# Nanobody design against an Actinomycetes HTH luxR-type domain-containing protein

The starting design was a 122-residue nanobody (VHH), modelled against an HTH luxR-type domain-containing protein from Actinomycetes. All structures and outcomes here came from computational prediction, and none was checked by experiment. Residues are numbered sequentially along each chain, without an antibody numbering scheme.

Target sequence: MAPGDGTIAPGVTRRLIAEFAAPGRARRRPDGPGPAVLDALTRREREVLGCLSEGLSNADIARRLEMAEATVKSHVSRLLGKLELRSRVQAAVLGNELGLRGP

Starting nanobody: QVQLVESGGGLVQAGASLRLSCAASGSLFGIKIISMGWYRQAPGKQRELVAAILNAVGTTNYADSVKGRFTISRDRAKNMVYLQMNSLKPEDTAVYYCNFVLLGELSASTSWGQGTQVTVSS

The predicted pose of the binder on its target:
């Protein structure tokens, strides 16, 4: 915690961040399209990417999205290829930049 | 770091064509372009998708209002994205923004251009 004279109390800090992060609607895509990768993926592809950004295993994704684990594996493989990603780590890095979460 | 520069906007009459270009400036060493897109915002309206493309596979998505009239394309070697706009209508009047999604070794970022004005008079 920064000092009191150059330090802001934690509760005040959270309120200031919330105010500047602005009304939740200040997300990268709060009410509109973009960035381009999200608009070029299907809804299911975005959901899988969001789960990957949370670090979920294929088994966890299968449970979260209510699909067979083999189907999840297929979706992940196709998504990585479609985006020319070398690994799930790269998918997670991308998903985190985009602010994606699983459902 | 990476800055996007749009060009090709202007004032034209309905029925005309324009071609927008967007180039990435700055160093792209170690950076992969994942996707590119064009978005537009008319006065008093929210920004909307015009067209998007996945860089690797070339898959595209268009807003219904521009299908058949606009074509997005990219040049992977030059790191450029284009928007060919045919049969322009006054309703196409807006500021057009390009967008790139970039992936580095262990980082990702999104970039938006400053916008280029397209005005279509009736």
């Amino acid at each position: 915690m920064a000092p009191g004279d150059g330090t802001i109390a934690p509760g005040v800090t959270r309120r200031l961040i919330a105010e500047f992060a602005a009304p939740g609607r200040a997300r990268r895509r709060p009410d509109g399209p973009g960035p381009a990768v999200l608009d070029a993926l299907t809804r299911r592809e975005r959901e899988v990417l969001g789960c990957l950004s949370e670090g979920l295993s294929n088994a966890d994704i299968a449970r979260r999205l209510e699909m067979a684990e083999a189907t999840v594996k297929s979706h992940v493989s196709r998504l990585l290829g479609k985006l020319e990603l070398r690994s799930r780590v790269q998918a997670a890095v991308l998903g985190n930049e985009l602010g994606l979460r699983g459902p | 770091q990476v800055q996007l520069v749009e060009s090709g906007g202007g004032l034209v009459q309905a029925g005309a064509s324009l071609r927008l270009s967007c180039a990435a400036s700055g160093s792209l060493f170690g950076i992969k372009i994942i996707s590119m897109g064009w978005y537009r915002q008319a006065p008093g309206k929210q920004r909307e998708l015009v067209a998007a493309i996945l860089n690797a596979v070339g898959t595209t998505n268009y807003a219904d209002s521009v299908k058949g009239r606009f074509t997005i394309s990219r040049d992977r070697a030059k790191n450029m994205v284009y928007l060919q706009m045919n049969s322009l209508k006054p309703e196409d009047t807006a500021v057009y923004y390009c967008n790139f999604v970039l992936l580095g070794e262990l980082s990702a970022s999104t970039s938006w251009g400053q916008g280029t004005q397209v005005t279509v008079s009736s």

The nanobody sat over target residues P33 to A40, where a loop runs into a helix. Binder I34 and S35 in CDR1, Y39 and L49 in the framework, A52, L54 and N61 in CDR2, and N99, V101 and T110 in CDR3 all met this stretch. On one side, CDR2 also covered target K82 to E84, with binder R76 forming a salt bridge to E84. On the other, CDR3 lay along the target helix carrying Q90, V93, L94 and E97.

Each trial changed the binder and was compared with the baseline, the best design up to that point.

## Trial 1: S35R

S35R scored far below the baseline. The CDR1 serine had packed against target A36 and V37 and hydrogen bonded to the V37 backbone. With arginine, the model could not place the binder reliably. A long, charged side chain probably had no room so close to the helix.

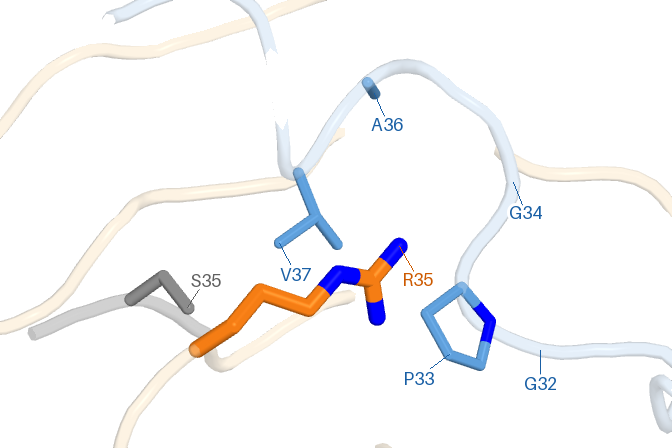
S35R near target P33, G34, A36 and V37, with the old side chain in gray, the new one in orange and target residues in blue. Here and below, any dashes link polar atoms that lie close in one sampled model; only those that persist from model to model count as bonds in the text.

## Trial 2: M36V/A108Q

M36V/A108Q was predicted to destabilize the complex severely, leaving no dependable binding mode. Binder M36 in CDR1 had only grazed target A36, while A108 in CDR3 had rested on target V93, L94 and E97. Glutamine may have been too large and polar there, or valine may have disturbed the nanobody's own packing.

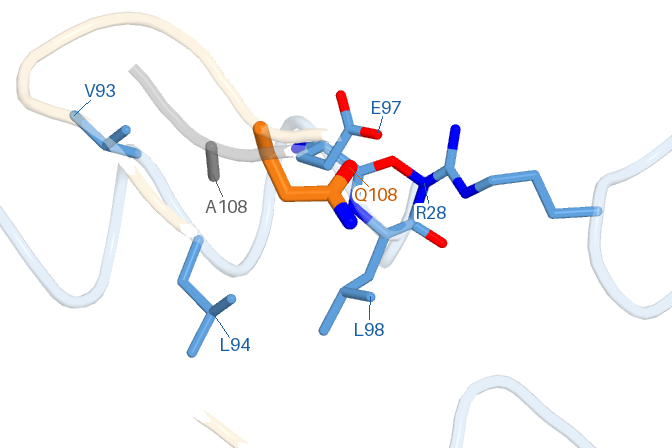
A108Q near target V93, L94, E97 and L98, with the variant laid onto the earlier pose.

## Trial 3: L102F/E105L

L102F/E105L scored above the baseline and replaced it. Binder position 102 in CDR3 made no lasting target contact as either residue, and E105L gave up a salt bridge to target R86. Elsewhere, binder A52 gained packing on target A40 and binder L103 on target V93, while binder L54 left target V37. Any benefit seemed indirect, perhaps through the shape of CDR3, and could not be assigned to either change.

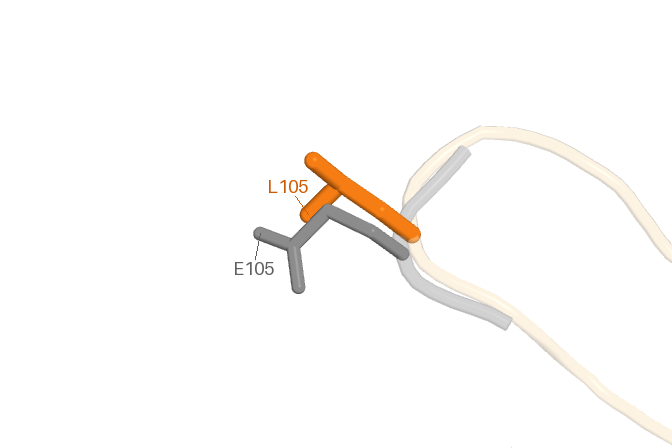
E105L, with the old binder laid onto the new pose and no target residue close enough to draw.

## Trial 4: L54Y/N99G

L54Y/N99G scored far below the baseline, and its placement became uncertain. Binder L54 in CDR2 had nestled among target A40, L41, K82 and L83. Binder N99 in CDR3 had packed on target P35 and hydrogen bonded to the backbone of target A36. Tyrosine could have overfilled the first site, and glycine left no side chain for the second.

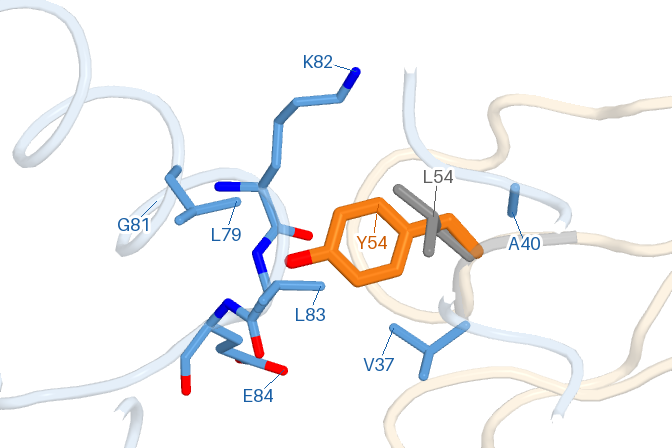
L54Y near target V37, A40, K82 and L83, with the variant laid onto the earlier pose.

## Trial 5: I34V/N61T

I34V/N61T was predicted to destabilize the complex. The shorter valine in CDR1 packed on target L83 instead of V37, while threonine in CDR2 kept asparagine's hydrogen bond to the backbone of target D39. Binder L103 also lost target V93. Poorer hydrophobic packing was a plausible cause, though the two changes were not separated.

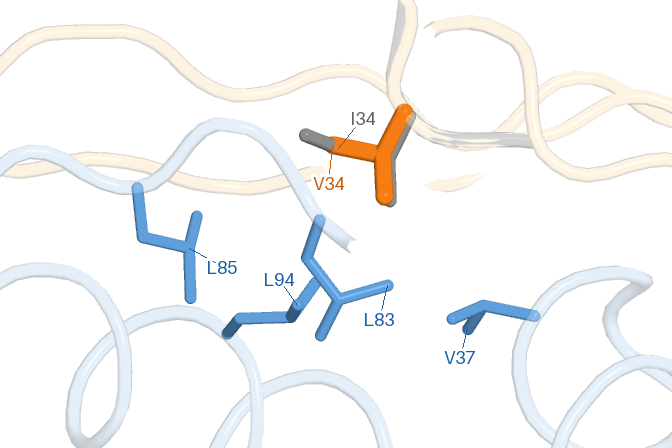
I34V near target V37, L83, L85 and L94.

## Trial 6: V57S

V57S scored about level with the baseline and was not kept. The CDR2 valine had packed on target K82, which serine only brushed. Binder T59 picked up packing on K82, and binder L54 regained target V37. These contacts may have offset the loss, suggesting that valine was dispensable here.

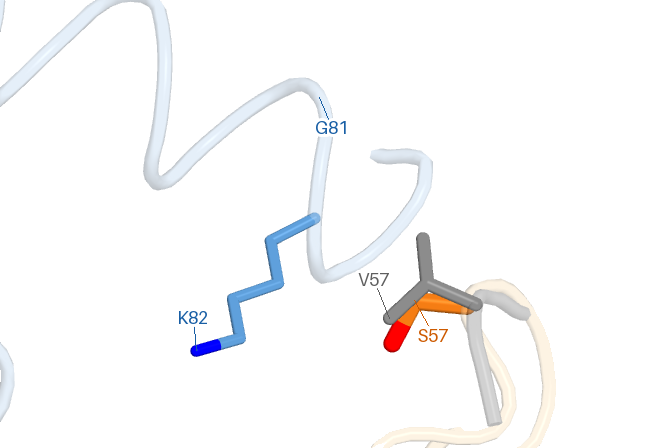
V57S beside target G81 and K82.

## Trial 7: A56G/L106Y

A56G/L106Y left the predicted stability essentially unchanged, so the baseline stayed. Glycine in CDR2 lost most of alanine's contact with target E84. In CDR3, leucine had skimmed target F20, V89 and V93, and tyrosine skimmed only V93. The binder shifted, bringing its T59, V101 and L103 against target K82, A36 and L94, respectively, while its A108 left target V93. Gains and losses apparently balanced.

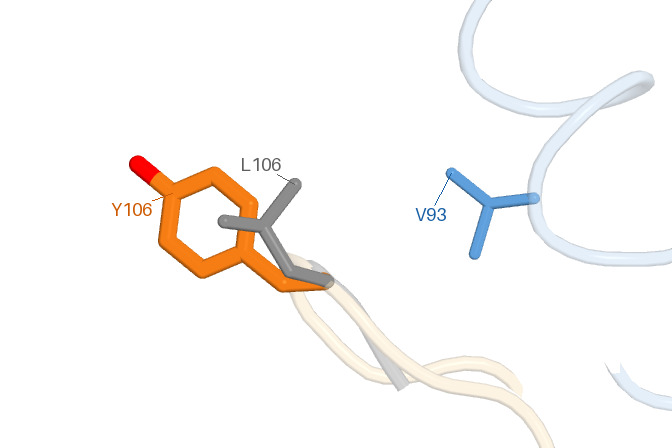
L106Y beside target V93, with the old binder laid onto the new pose.

## Trial 8: T59D

T59D was predicted to stabilize the complex and became the new baseline. Threonine in CDR2 had made only marginal contact with target A40 and K82, whereas aspartate formed a salt bridge with K82. Pairing a negative charge with this lysine was the likely benefit, since no other contact changed.

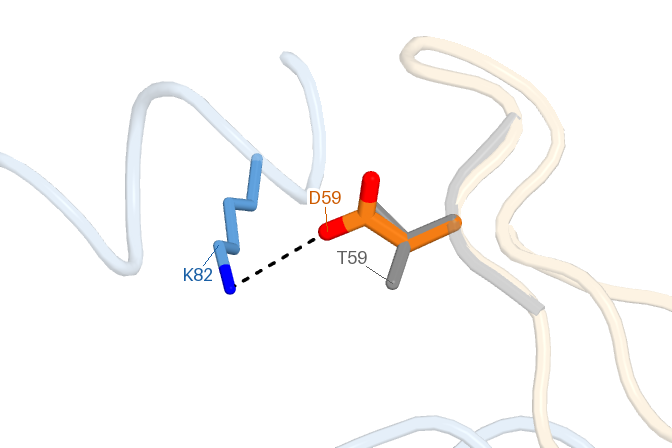
T59D beside target K82, with the old binder laid onto the new pose.

## Trial 9: I53V/A56S

I53V/A56S scored below the baseline. Within CDR2, position 53 stayed at the fringe of target A40, while serine at 56 kept the packing on target E84 and added a hydrogen bond to the backbone of target K82. The contacts did not explain the decline, and an extra hydrogen bond was no guarantee of improvement.

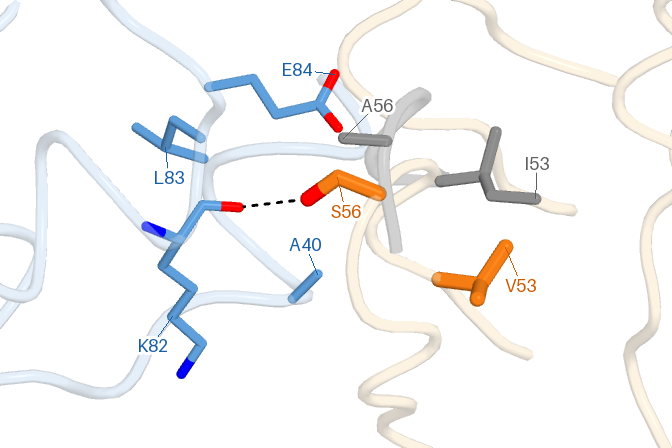
I53V and A56S near target A40, K82, L83 and E84.

## Trial 10: S35T

S35T was predicted to destabilize the complex strongly. Threonine preserved serine's packing on target A36 and V37 and its hydrogen bond to the V37 backbone. However, binder I34 lost target V37, and binder K32 came near the like-charged target R86. New contacts from binder Y39 to the target P35 backbone and from binder N61 to target D39 did not compensate. Taken with S35R, this suggested a site too tight for even one extra methyl group.

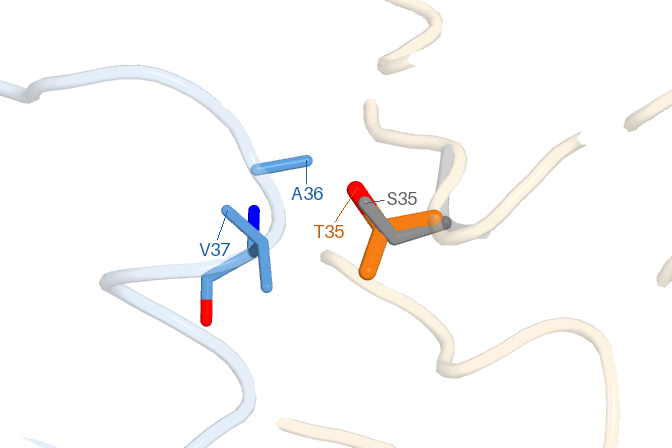
S35T against target A36 and V37, with the old binder laid onto the new pose.

## Trial 11: A52F/I53R

A52F/I53R scored far below the baseline. Alanine in CDR2 had fitted against target A36, D39 and A40. Phenylalanine met target A36 and V37 instead, and arginine lost isoleucine's faint contact with A40. The binder moved, and although its K32 gained packing and a salt bridge with target E84, its I34 lost target V37. Binder S35 lost both its packing on target A36 and its hydrogen bond to V37. The ring may have wedged CDR1 away from the helix.

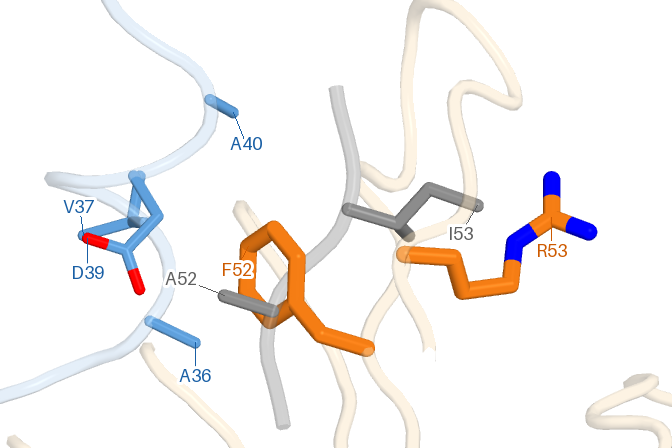
A52F and I53R near target A36, V37, D39 and A40.

## Trial 12: A52I/I53L

A52I/I53L also brought a large predicted destabilization. Isoleucine at 52 packed on target A36, V37 and A40 but no longer on D39, and leucine at 53 had no persistent target contact. Binder I34 and S35 lost the same contacts as in the previous trial, and binder K32 approached the positive target R86. The repeated pattern pointed to bulk at 52, although position 53 had changed both times.

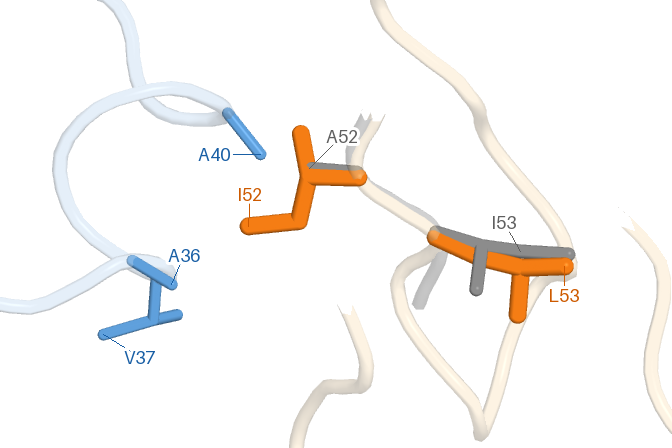
A52I and I53L near target A36, V37 and A40, with the old binder laid onto the new pose.

## Trial 13: A52F/L54M

With A52F/L54M, the design scored far below the baseline and had no credible docked structure. Binder A52 had packed on target A36, D39 and A40, and binder L54 on target A40, L41 and K82. Crowding at 52 again fitted the result, this time with I53 intact, but swapping branched leucine for flexible methionine could also have contributed.

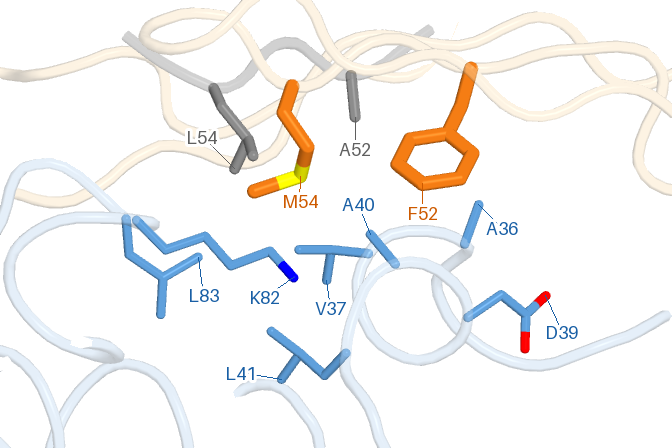
A52F and L54M near target A36, D39, A40, L41 and K82.

## Trial 14: V101L/T110D

V101L/T110D was predicted to destabilize the complex substantially. In CDR3, leucine kept valine's contacts with target P35 and V37 and reached L94 and L98, while aspartate stayed on P35 as threonine had. Binder R47 gained target P33, and binder A108 lost target V93. The contacts gave no clear explanation, though crowding by leucine or a charge against the nonpolar proline was possible.

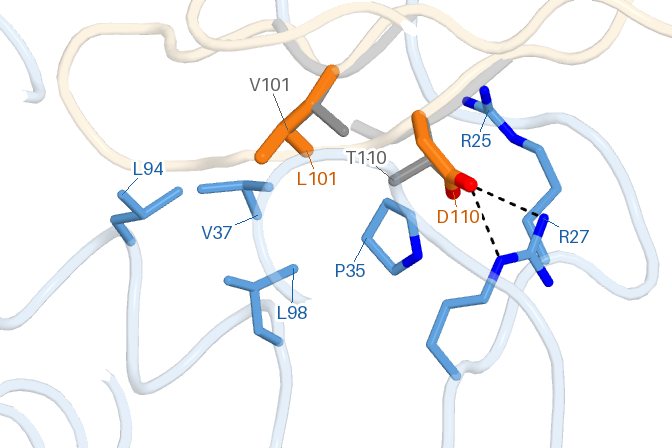
V101L and T110D near target P35, V37, L94 and L98, with the old binder laid onto the new pose.

## Trial 15: D59T/L105D

D59T/L105D scored above the baseline and was carried forward. Restoring threonine in CDR2 removed the salt bridge to target K82, leaving light contact with A40 and K82. In CDR3, aspartate just reached target V93, where leucine had made no stable contact. Binder L103 lost target Q90, and binder A108 lost target V93.

The variant differed from the trial 3 design only by L105D, so aspartate at 105 was favored over leucine in that background. The contacts did not show why.

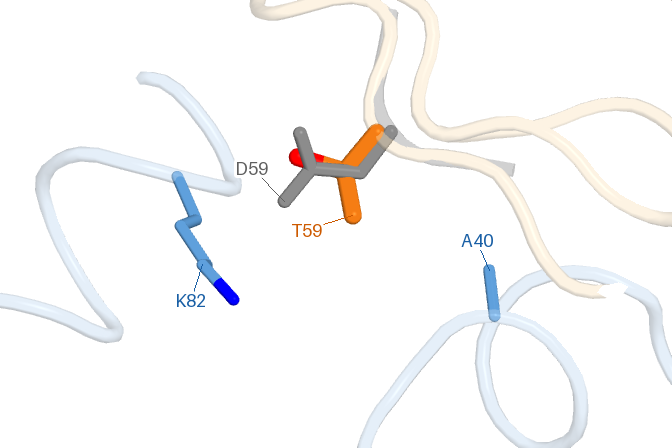
D59T beside target A40 and K82.

## Trial 16: G37P/L106Y

G37P/L106Y scored far below the baseline, with no trustworthy arrangement of the two chains. Binder G37 at the end of CDR1 had lightly touched target A36, and L106 in CDR3 had grazed target V93 and E97. Because L106Y had been tolerated alongside A56G, proline was the likelier cause, as it restricts the backbone and removes an amide hydrogen. It was not tested alone.

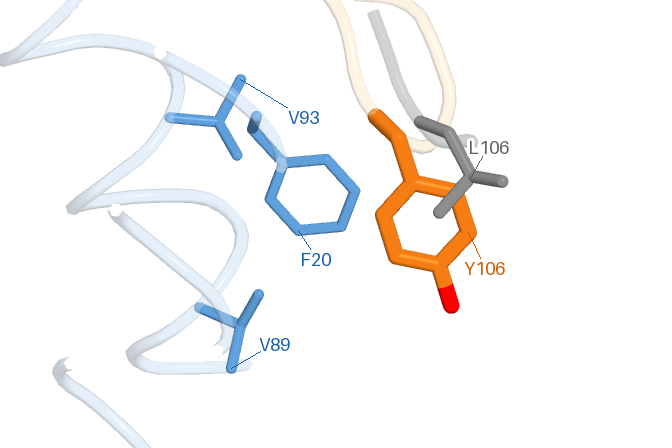
L106Y near target F20, V89 and V93.

## The final design and what the target favors

The best design came from trial 15. It scored far above the start and had a confidently predicted interface, yet differed only by L102F and E105D, neither of which made a firm target contact.

Final nanobody: QVQLVESGGGLVQAGASLRLSCAASGSLFGIKIISMGWYRQAPGKQRELVAAILNAVGTTNYADSVKGRFTISRDRAKNMVYLQMNSLKPEDTAVYYCNFVFLGDLSASTSWGQGTQVTVSS

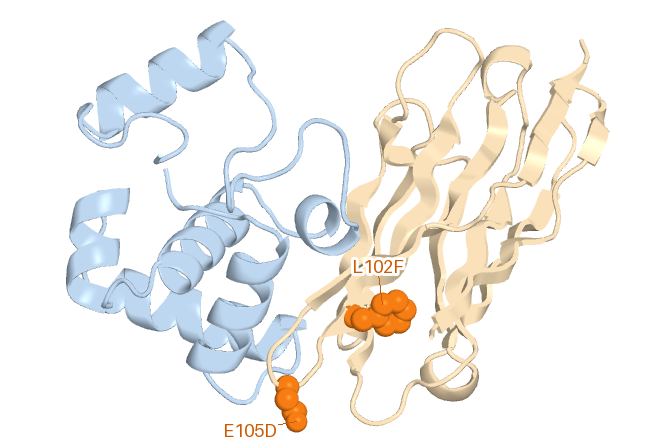
The final complex, with the target in pale blue, the binder in pale orange and side chains that differ from the start as orange spheres.

The predictions favored a close fit around target P33 to A40. That meant serine at binder position 35 and, less certainly, alanine at 52 and glycine at 37. Binder S35, Y39, N61 and N99 supplied hydrogen bonds to the target backbone, with Y39 also bonding to target D39. Aliphatic binder residues provided packing: I34 and V101 on target V37, L54 among target A40, L41, K82 and L83, and L103 and A108 on target L94.

At the edges, binder R76 paired with target E84. The predictions also favored aspartate at binder 59, opposite target K82, and at 105, although the two were never combined. Binder positions 57 and 106 appeared more tolerant.

The clearest thing to avoid was added bulk against target A36 and V37. Every variant that enlarged binder position 35 or 52 scored far below its baseline, and extra contacts elsewhere never rescued a design that had lost the packing of binder I34 on target V37.